User: The target is a CENP-V/GFA domain-containing protein from Basidiomycota.

Target sequence: MPHTGSCLCGSVQIKIASSHKSQIACHCNDCQITSGSAHSTNILAKQSDVEFKGDSVKNYDSKAASGNTVTRVFCGNCGSALAHKSKAFGDSMAVQTGTLPDFRKIPFEAELFTKDRWTGLQAINDAAQKETM

Starting antibody Fv, numbered sequentially along each chain: VH: QVQLVQSGAEVKKPGSSVKVSCKASGYTFTDYLISWVRQAPGQGLEYLGIINPYFNLSNYNEKFKGRVTITADKSTSTAYMELSSLRSEDTAVYYCARDPADNQPGYDPYDVWGQGTMVTVSS VL: DVVMTQSPLSLPVTLGQPASISCRSSQSLLHGGVDNSLYWFQQRPGQSPRRLIYKVSNRDSGVPDRFSGSGSGTDFTLKISRVEAEDVGVYYCMQVFNTPDTFGQGTKLEIK

Predicted starting complex, target first:
């Protein structure tokens, strides 16, 4: 069953054609900054399966430590983070599950960049623990 | 020590396929990406694509899309590159190389290379 | 694709003399005032490439200090202050700024 969601203001509507039964936390510094929180929460979906509808969709390109480009997708009206793309995800993208209500009850399969986890947080039970990726 | 060891040389006929292996040792296979690059005789280097072995996600140079398939086997710490519909222009040495995960200080692309695999395509 | 153009393509050098290799990208590799997407590789005869310089100007471990990299934006340079016999080979610049990764054509360094 596809997943649907939106940004905070509703001007971007999100549709994921693929079915996902788990999600991933990423604790890296860029994910902390872009989420405004301790980590991001994501699904990895093929870019062809992800649709962002709305006039306020914006992109921002940043550089990873390696020099590779990471593209951050967000709503230009309300600032909601929607997704990011990188070479590390191939033809998939990481879609922010905070915008996808189905994922409020969905378990985590992995935590990435646990070396950067805030000291006030504990490891998520039953999630794989990856020091980096 | 970190190593990438590739399969041996291959001689192929036009229209066939080749699958080159790249076995990693000395590090955690799923922590790094693997890129594939080729070098035709007397020519420069050409990027084919990359795989993330942890998620089994691949990206390809559009020039080779439809003919190249890159895969990984976590249980054997081995990446594979398969090139189909071979032509004489595909005669080259094929290399695998290690790429870093994002946001890792000291991790920069292509830090370790395999020894190369010569693929010769001839009638 | 970002096109990387090296000059010269053939570089005969007398032992002990300096060598300089130019690499130009078809678009700026500068982001937020920082160049960090350009790399140099050395390929000795019969060997796999090896990374020589990372992020424009940083020497990899075990690379002699006679090698140096510099540049910004679209123009980058690899210099060898005093060429030695073991420096014979082909040198490539490479960018990771945009996918696909692209290499220069290579510069073949030979001893005259």

Expert: All structures and outcomes here are computed predictions, not measurements.

User: What does light-chain H31Q+S37Y do?

Expert: His31 hydrogen-bonds to the backbone of target Asp61 and rests against Ser62 and Lys63, while light-chain Ser37 bonds to the target's Gly67 backbone. The mutant is predicted to be deleterious relative to the start. Both new side chains touch target Lys63, and the tyrosine also meets Ser66 and Gly67, but neither hydrogen bond survives. Packing seems a poor substitute for bonds to this backbone.

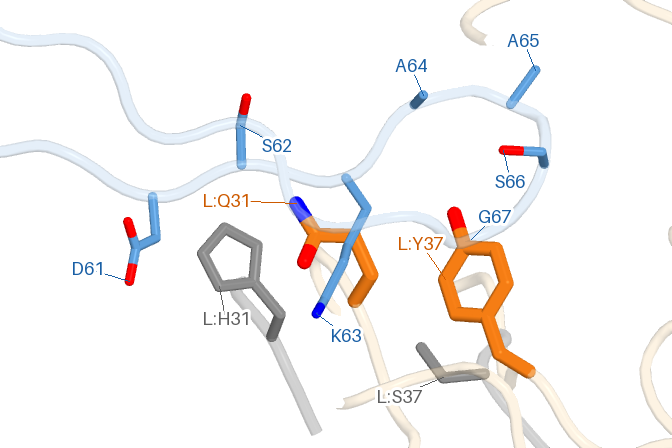
Light-chain H31Q+S37Y near target Asp61 to Gly67, with old side chains gray, new ones orange and target residues blue. These views use one predicted model apiece and draw its polar contacts as dashes; a bond that most other predictions lack is treated as absent in the text.

User: What about heavy-chain Y54F+A101P?

Expert: Tyr54 lies against target Lys130, and Ala101 against target Met133. The pair is predicted to be neutral, so the start remains the best design so far. Both contacts persist, and the phenylalanine adds target Ala110, suggesting that the tyrosine hydroxyl is dispensable.

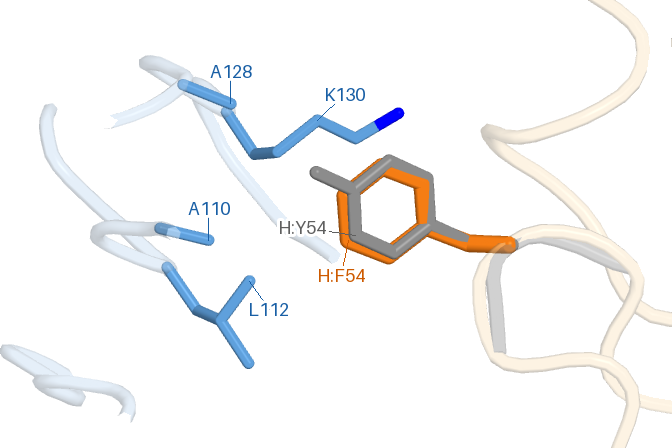
Heavy-chain Y54F beside target Ala110, Leu112 and Lys130.

User: And heavy-chain D31R+D102F?

Expert: Asp31 forms a salt bridge with target Lys130, and Asp102 touches target Ala64. This mutant is predicted to destabilize the complex severely. The arginine turns to target Glu131 and Thr132, and the phenylalanine to target Phe89, Phe113 and Met133. Target Lys130 loses both the salt bridge and a hydrogen bond from heavy-chain Thr30. The charge reversal is a plausible cause, though the bulky ring may share the blame.

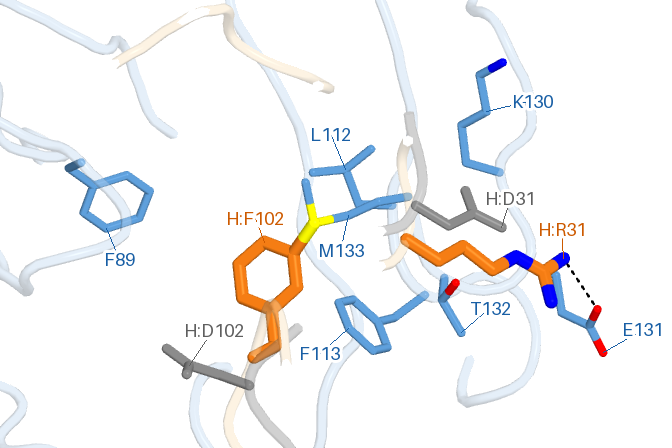
Heavy-chain D31R+D102F with target Phe89, Phe113 and Lys130 to Met133.

User: How does heavy-chain N103D + light-chain S37T fare?

Expert: Asn103 sits against target Cys28 and Phe113, and light-chain Ser37 bonds to the target's Gly67 backbone. The combination is predicted to be deleterious. The aspartate touches target Ala64 and Ala65 but lies near the like-charged Asp30. The threonine contacts target Lys63 and Gly67 without the hydrogen bond. Repulsion, the missing bond or both could be responsible.

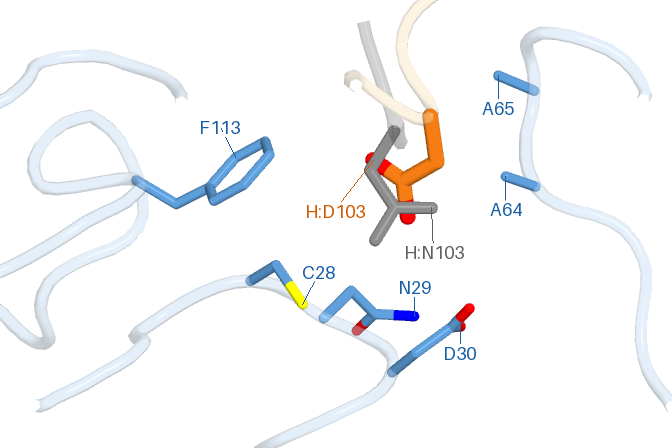
Heavy-chain N103D near target Cys28, Asp30, Ala64 and Ala65.

User: What happens with heavy-chain D102P + light-chain G32E?

Expert: Asp102 touches target Ala64, while Gly32 has no consistent partner. The pair is predicted to stabilize the complex and is carried forward as the best design so far. The glutamate packs against target Tyr60 and hydrogen-bonds to it, whereas the proline only grazes the target around Ala64 and Lys87. The backbone of light-chain Leu29 also gains a bond to target Lys63. The added bonds may help, and proline may stiffen CDR-H3, but neither edit can be credited alone.

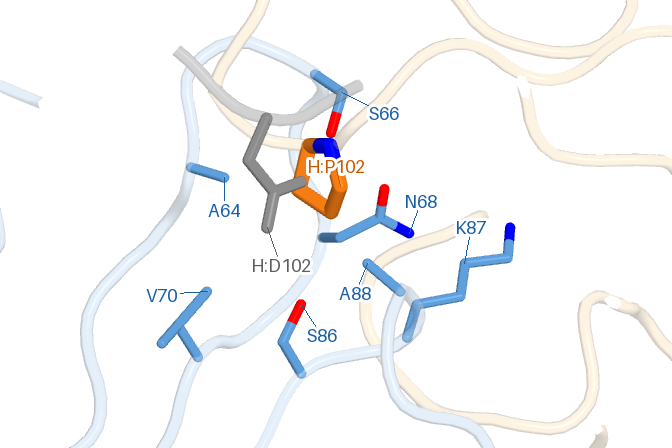
Heavy-chain D102P among target Ala64, Ser66, Asn68 and Lys87.

User: On that background, what does heavy-chain N52L do?

Expert: Asn52 hydrogen-bonds to the backbone of target Ala88. Replacing it is predicted to be deleterious. Leucine reaches target Phe89 and Met133 but cannot make that bond, and heavy-chain Ser58 and Asn59 lose their bonds to target Asp91. The small amide probably helps position CDR-H2.

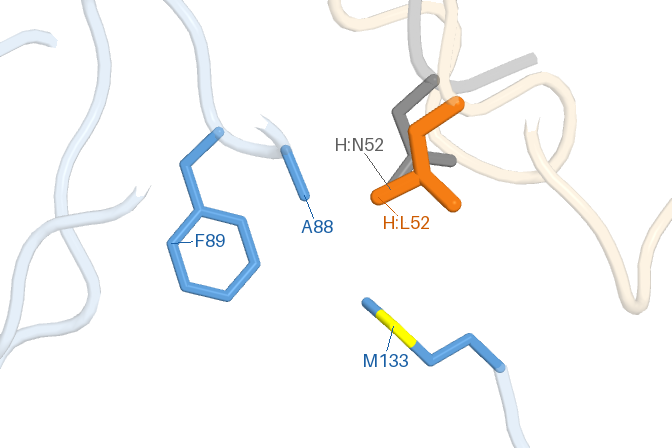
Heavy-chain N52L with target Ala88, Phe89 and Met133.

User: And light-chain D35L?

Expert: Asp35 only brushes target Lys63. The edit is predicted to be strongly deleterious, and the mutant cannot be placed reliably on the target. A negative charge near the lysine, or the shape of CDR-L1, may matter, but the contacts do not explain so large an effect.

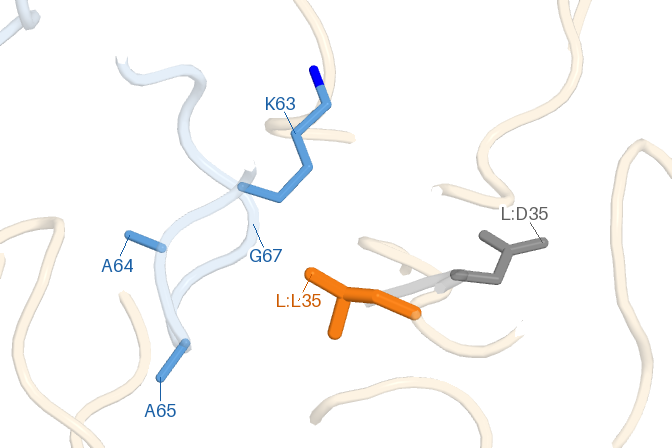
Light-chain D35L near target Lys63, Ala64, Ala65 and Gly67.

User: What is the prediction for light-chain H31A+F97W?

Expert: His31 bonds to the target's Asp61 backbone, the backbone of Phe97 bonds to target Thr69, and both side chains lean on target Lys63. Together the edits are predicted to destabilize the complex greatly. Both new residues still touch that lysine, and the tryptophan's backbone bonds to it and to Thr69. However, the Asp61 bond disappears, as does the salt bridge from heavy-chain Asp99 to target Lys87. The disturbance seems to spread across both antibody chains.

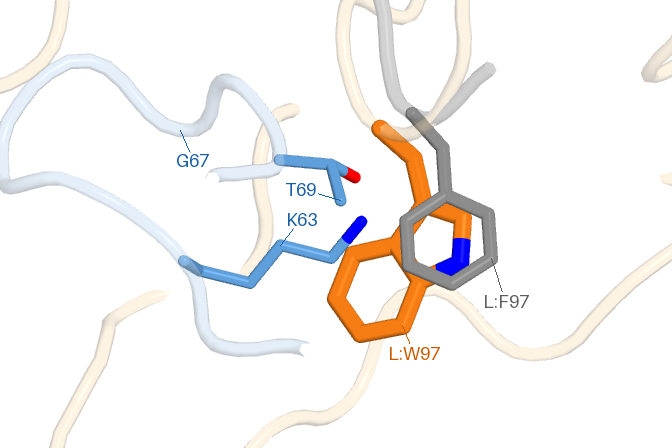
Light-chain F97W beside target Lys63, Gly67 and Thr69.

User: How about heavy-chain D99N + light-chain F97L?

Expert: Asp99 pairs with target Lys87, and Phe97 contacts target Lys63 and Thr69. This mutant is predicted to be highly deleterious. The asparagine finds no lasting partner, and the leucine keeps the Lys63 contact but loses the Thr69 bond. Removing the salt bridge is a likely cost, although it cannot be separated from removing the aromatic ring.

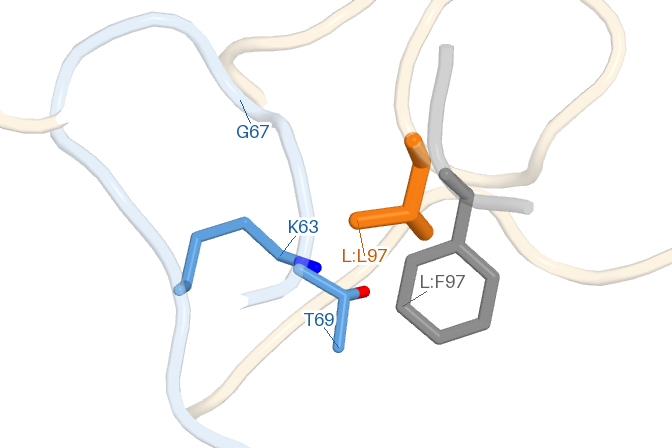
Light-chain F97L beside target Lys63, Gly67 and Thr69.

User: What does light-chain L29E do?

Expert: Leu29 bonds to target Lys63 through its backbone. The edit is predicted to destabilize the complex. Despite its opposite charge, glutamate hardly reaches the lysine, and light-chain Glu32 loses its bond to target Tyr60. A hydrophobic residue here probably supports the shape of CDR-L1.

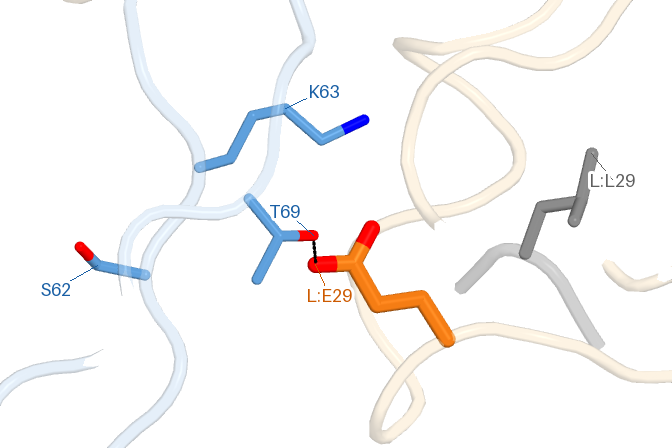
Light-chain L29E near target Ser62, Lys63 and Thr69, with the old binder superimposed on the new pose.

User: And heavy-chain Y54R+L57I?

Expert: Tyr54 rests on target Lys130, and Leu57 on target Leu44, Phe89 and Ser92. The pair is predicted to be deleterious. Arginine bonds to the target's Met133 backbone but brings positive charge close to Lys130, which loses its links to heavy-chain Thr30 and Asp31. Isoleucine retains only target Phe89. Repulsion and poorer packing may both contribute.

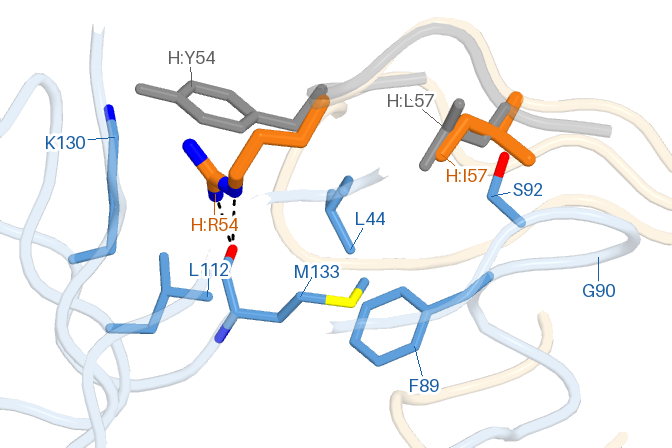
Heavy-chain Y54R+L57I with target Leu44, Phe89, Lys130 and Met133.

User: What about light-chain H31W?

Expert: His31 contacts target Asp61 and Lys63, bonding to the former's backbone. Tryptophan is predicted to destabilize the complex. It keeps that bond and spreads over target Tyr60, Ser62 and Lys63, but light-chain Glu32 stops packing against Tyr60 and light-chain Leu29 loses its bond to Lys63. The larger ring may crowd its neighbors.

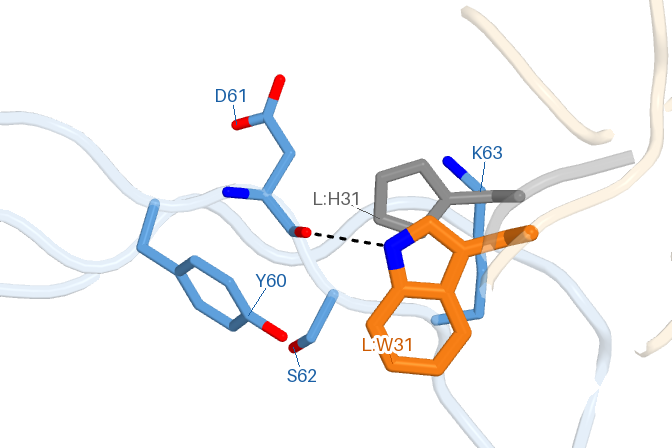
Light-chain H31W against target Tyr60 to Lys63.

User: How does heavy-chain A101I compare?

Expert: Ala101 touches target Met133. The edit is predicted to be neutral and is not kept. Isoleucine holds that contact and adds target Phe113. As with the earlier proline, the position seems to accept a larger nonpolar residue without rewarding it.

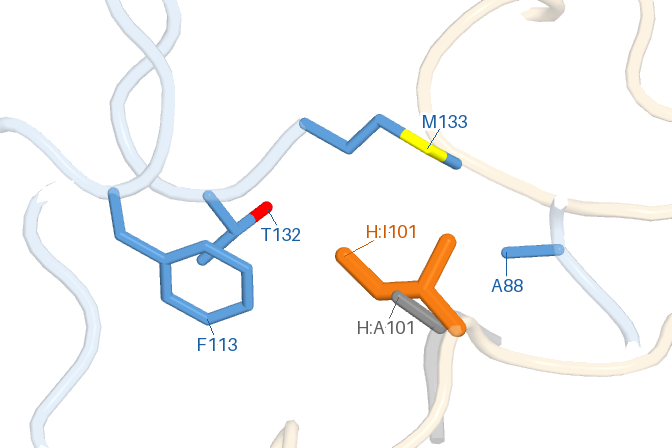
Heavy-chain A101I near target Phe113 and Met133.

User: What happens with heavy-chain S58T+P105E?

Expert: Ser58 makes a backbone-to-backbone hydrogen bond with target Asp91, and Pro105 has no regular contact with the target. The mutant is predicted to be beneficial and becomes the best design so far. Threonine preserves the backbone bond, the glutamate touches target Ala65, and heavy-chain Pro102 settles against target Ala88, although heavy-chain Thr30 loses its bond to target Lys130. CDR-H3 may fit better, but either edit could supply the gain.

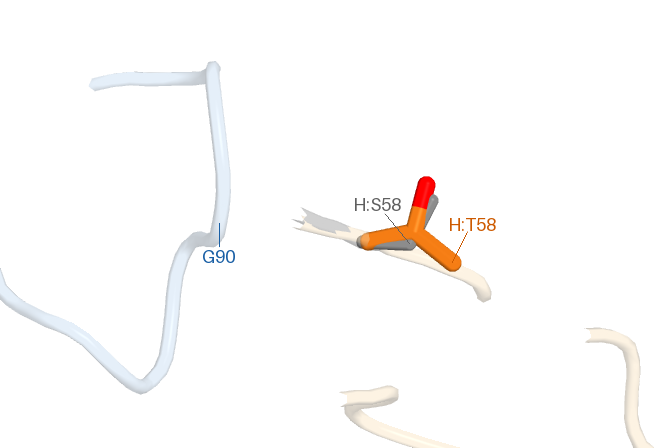
Heavy-chain S58T beside target Gly90.

User: From there, what does heavy-chain N59H do?

Expert: Asn59 lies against target Gly90 and hydrogen-bonds to target Asp91. Histidine is predicted to be neutral, so asparagine stays. The ring touches both residues without the bond, which suggests that the bond is minor or that packing compensates.

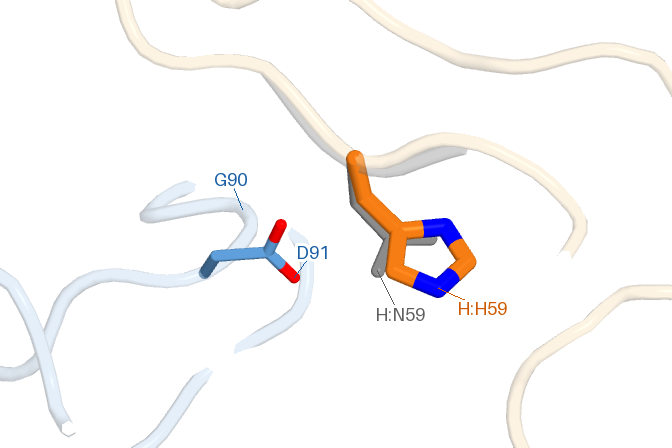
Heavy-chain N59H with target Gly90 and Asp91.

User: And light-chain L29M?

Expert: Leu29 offers its backbone to target Lys63. This edit is predicted to be neutral too, and is left behind. Methionine keeps the hydrogen bond that glutamate loses, consistent with a hydrophobic side chain holding the loop in place.

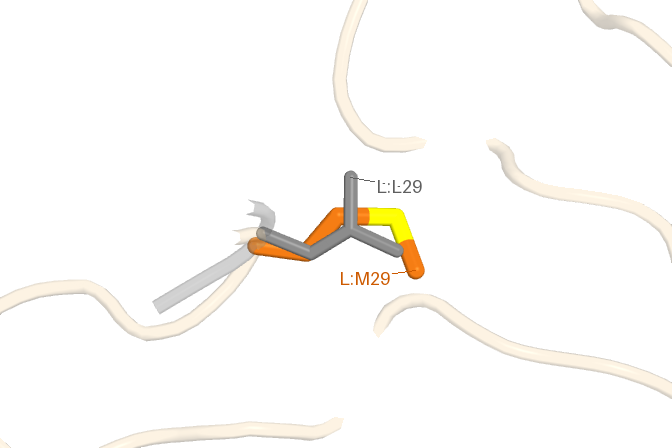
Light-chain L29M, with no target residue near enough to show.

User: What about heavy-chain Y32F?

Expert: Tyr32 makes only glancing contact with target Met133. The edit is predicted to stabilize the complex and is kept. Phenylalanine has no persistent target contact, but CDR-H3 changes partners. Heavy-chain Glu105 gains a salt bridge with target Lys115, and heavy-chain Asn103 touches target Ala64 and bonds to the Ala65 backbone, while heavy-chain Pro102 gives up backbone bonds to target Ala65 and Ser66. The benefit appears indirect, perhaps because removing the hydroxyl lets the neighboring loop resettle.

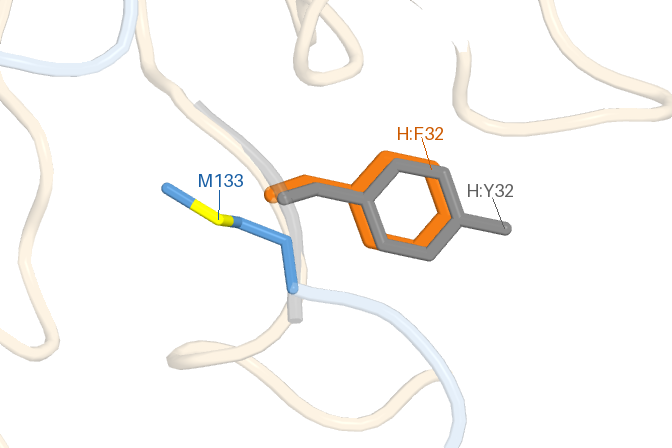
Heavy-chain Y32F near target Met133.

User: Which design ranks highest overall?

Expert: The one carrying heavy-chain Y32F+S58T+D102P+P105E and light-chain G32E. These edits together are predicted to stabilize the complex greatly relative to the start, and the interface is modelled with confidence.

Its sequence: VH: QVQLVQSGAEVKKPGSSVKVSCKASGYTFTDFLISWVRQAPGQGLEYLGIINPYFNLTNYNEKFKGRVTITADKSTSTAYMELSSLRSEDTAVYYCARDPAPNQEGYDPYDVWGQGTMVTVSS VL: DVVMTQSPLSLPVTLGQPASISCRSSQSLLHEGVDNSLYWFQQRPGQSPRRLIYKVSNRDSGVPDRFSGSGSGTDFTLKISRVEAEDVGVYYCMQVFNTPDTFGQGTKLEIK

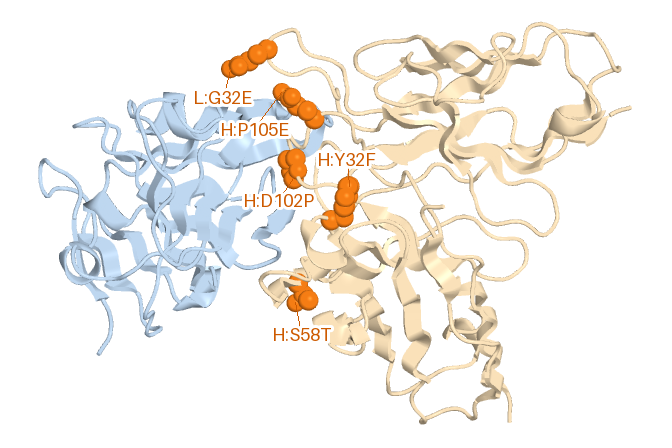
The whole final complex, with the target pale blue, the binder pale orange and side chains that differ from the start as orange spheres.

User: What does this target want from a binder?

Expert: The predictions favor acidic side chains facing its lysines: heavy-chain Asp31 at target Lys130, heavy-chain Asp99 at target Lys87 and heavy-chain Glu105 at target Lys115. Mutants replacing either of the first two fare very poorly, though each carries a second edit.

Along target Tyr60 to Thr69, they favor well-placed hydrogen bonds over bulk. In the light chain, that means Glu32 for the target's tyrosine, and His31 and a small Ser37 for the target's backbone. Light-chain Asp35 and a hydrophobic residue at 29 appear to support this loop, and light-chain Phe97 is best left against target Lys63.

In the heavy chain, the favored design pairs a polar Asn52, bonded to the target's Ala88 backbone, with an aromatic ring at 54. Heavy-chain Phe55 and Leu57 cover the hydrophobic patch of target Ile24, Leu44, Phe89 and Leu112. Phenylalanine is preferred to tyrosine at heavy-chain 32, Thr58 and Pro102 each belong to a beneficial pair, and positions 59 and 101 tolerate the changes tried.

The predictions argue against positive charge beside target Lys130, negative charge beside target Asp30, and trading hydrogen bonds to the target's backbone for extra packing.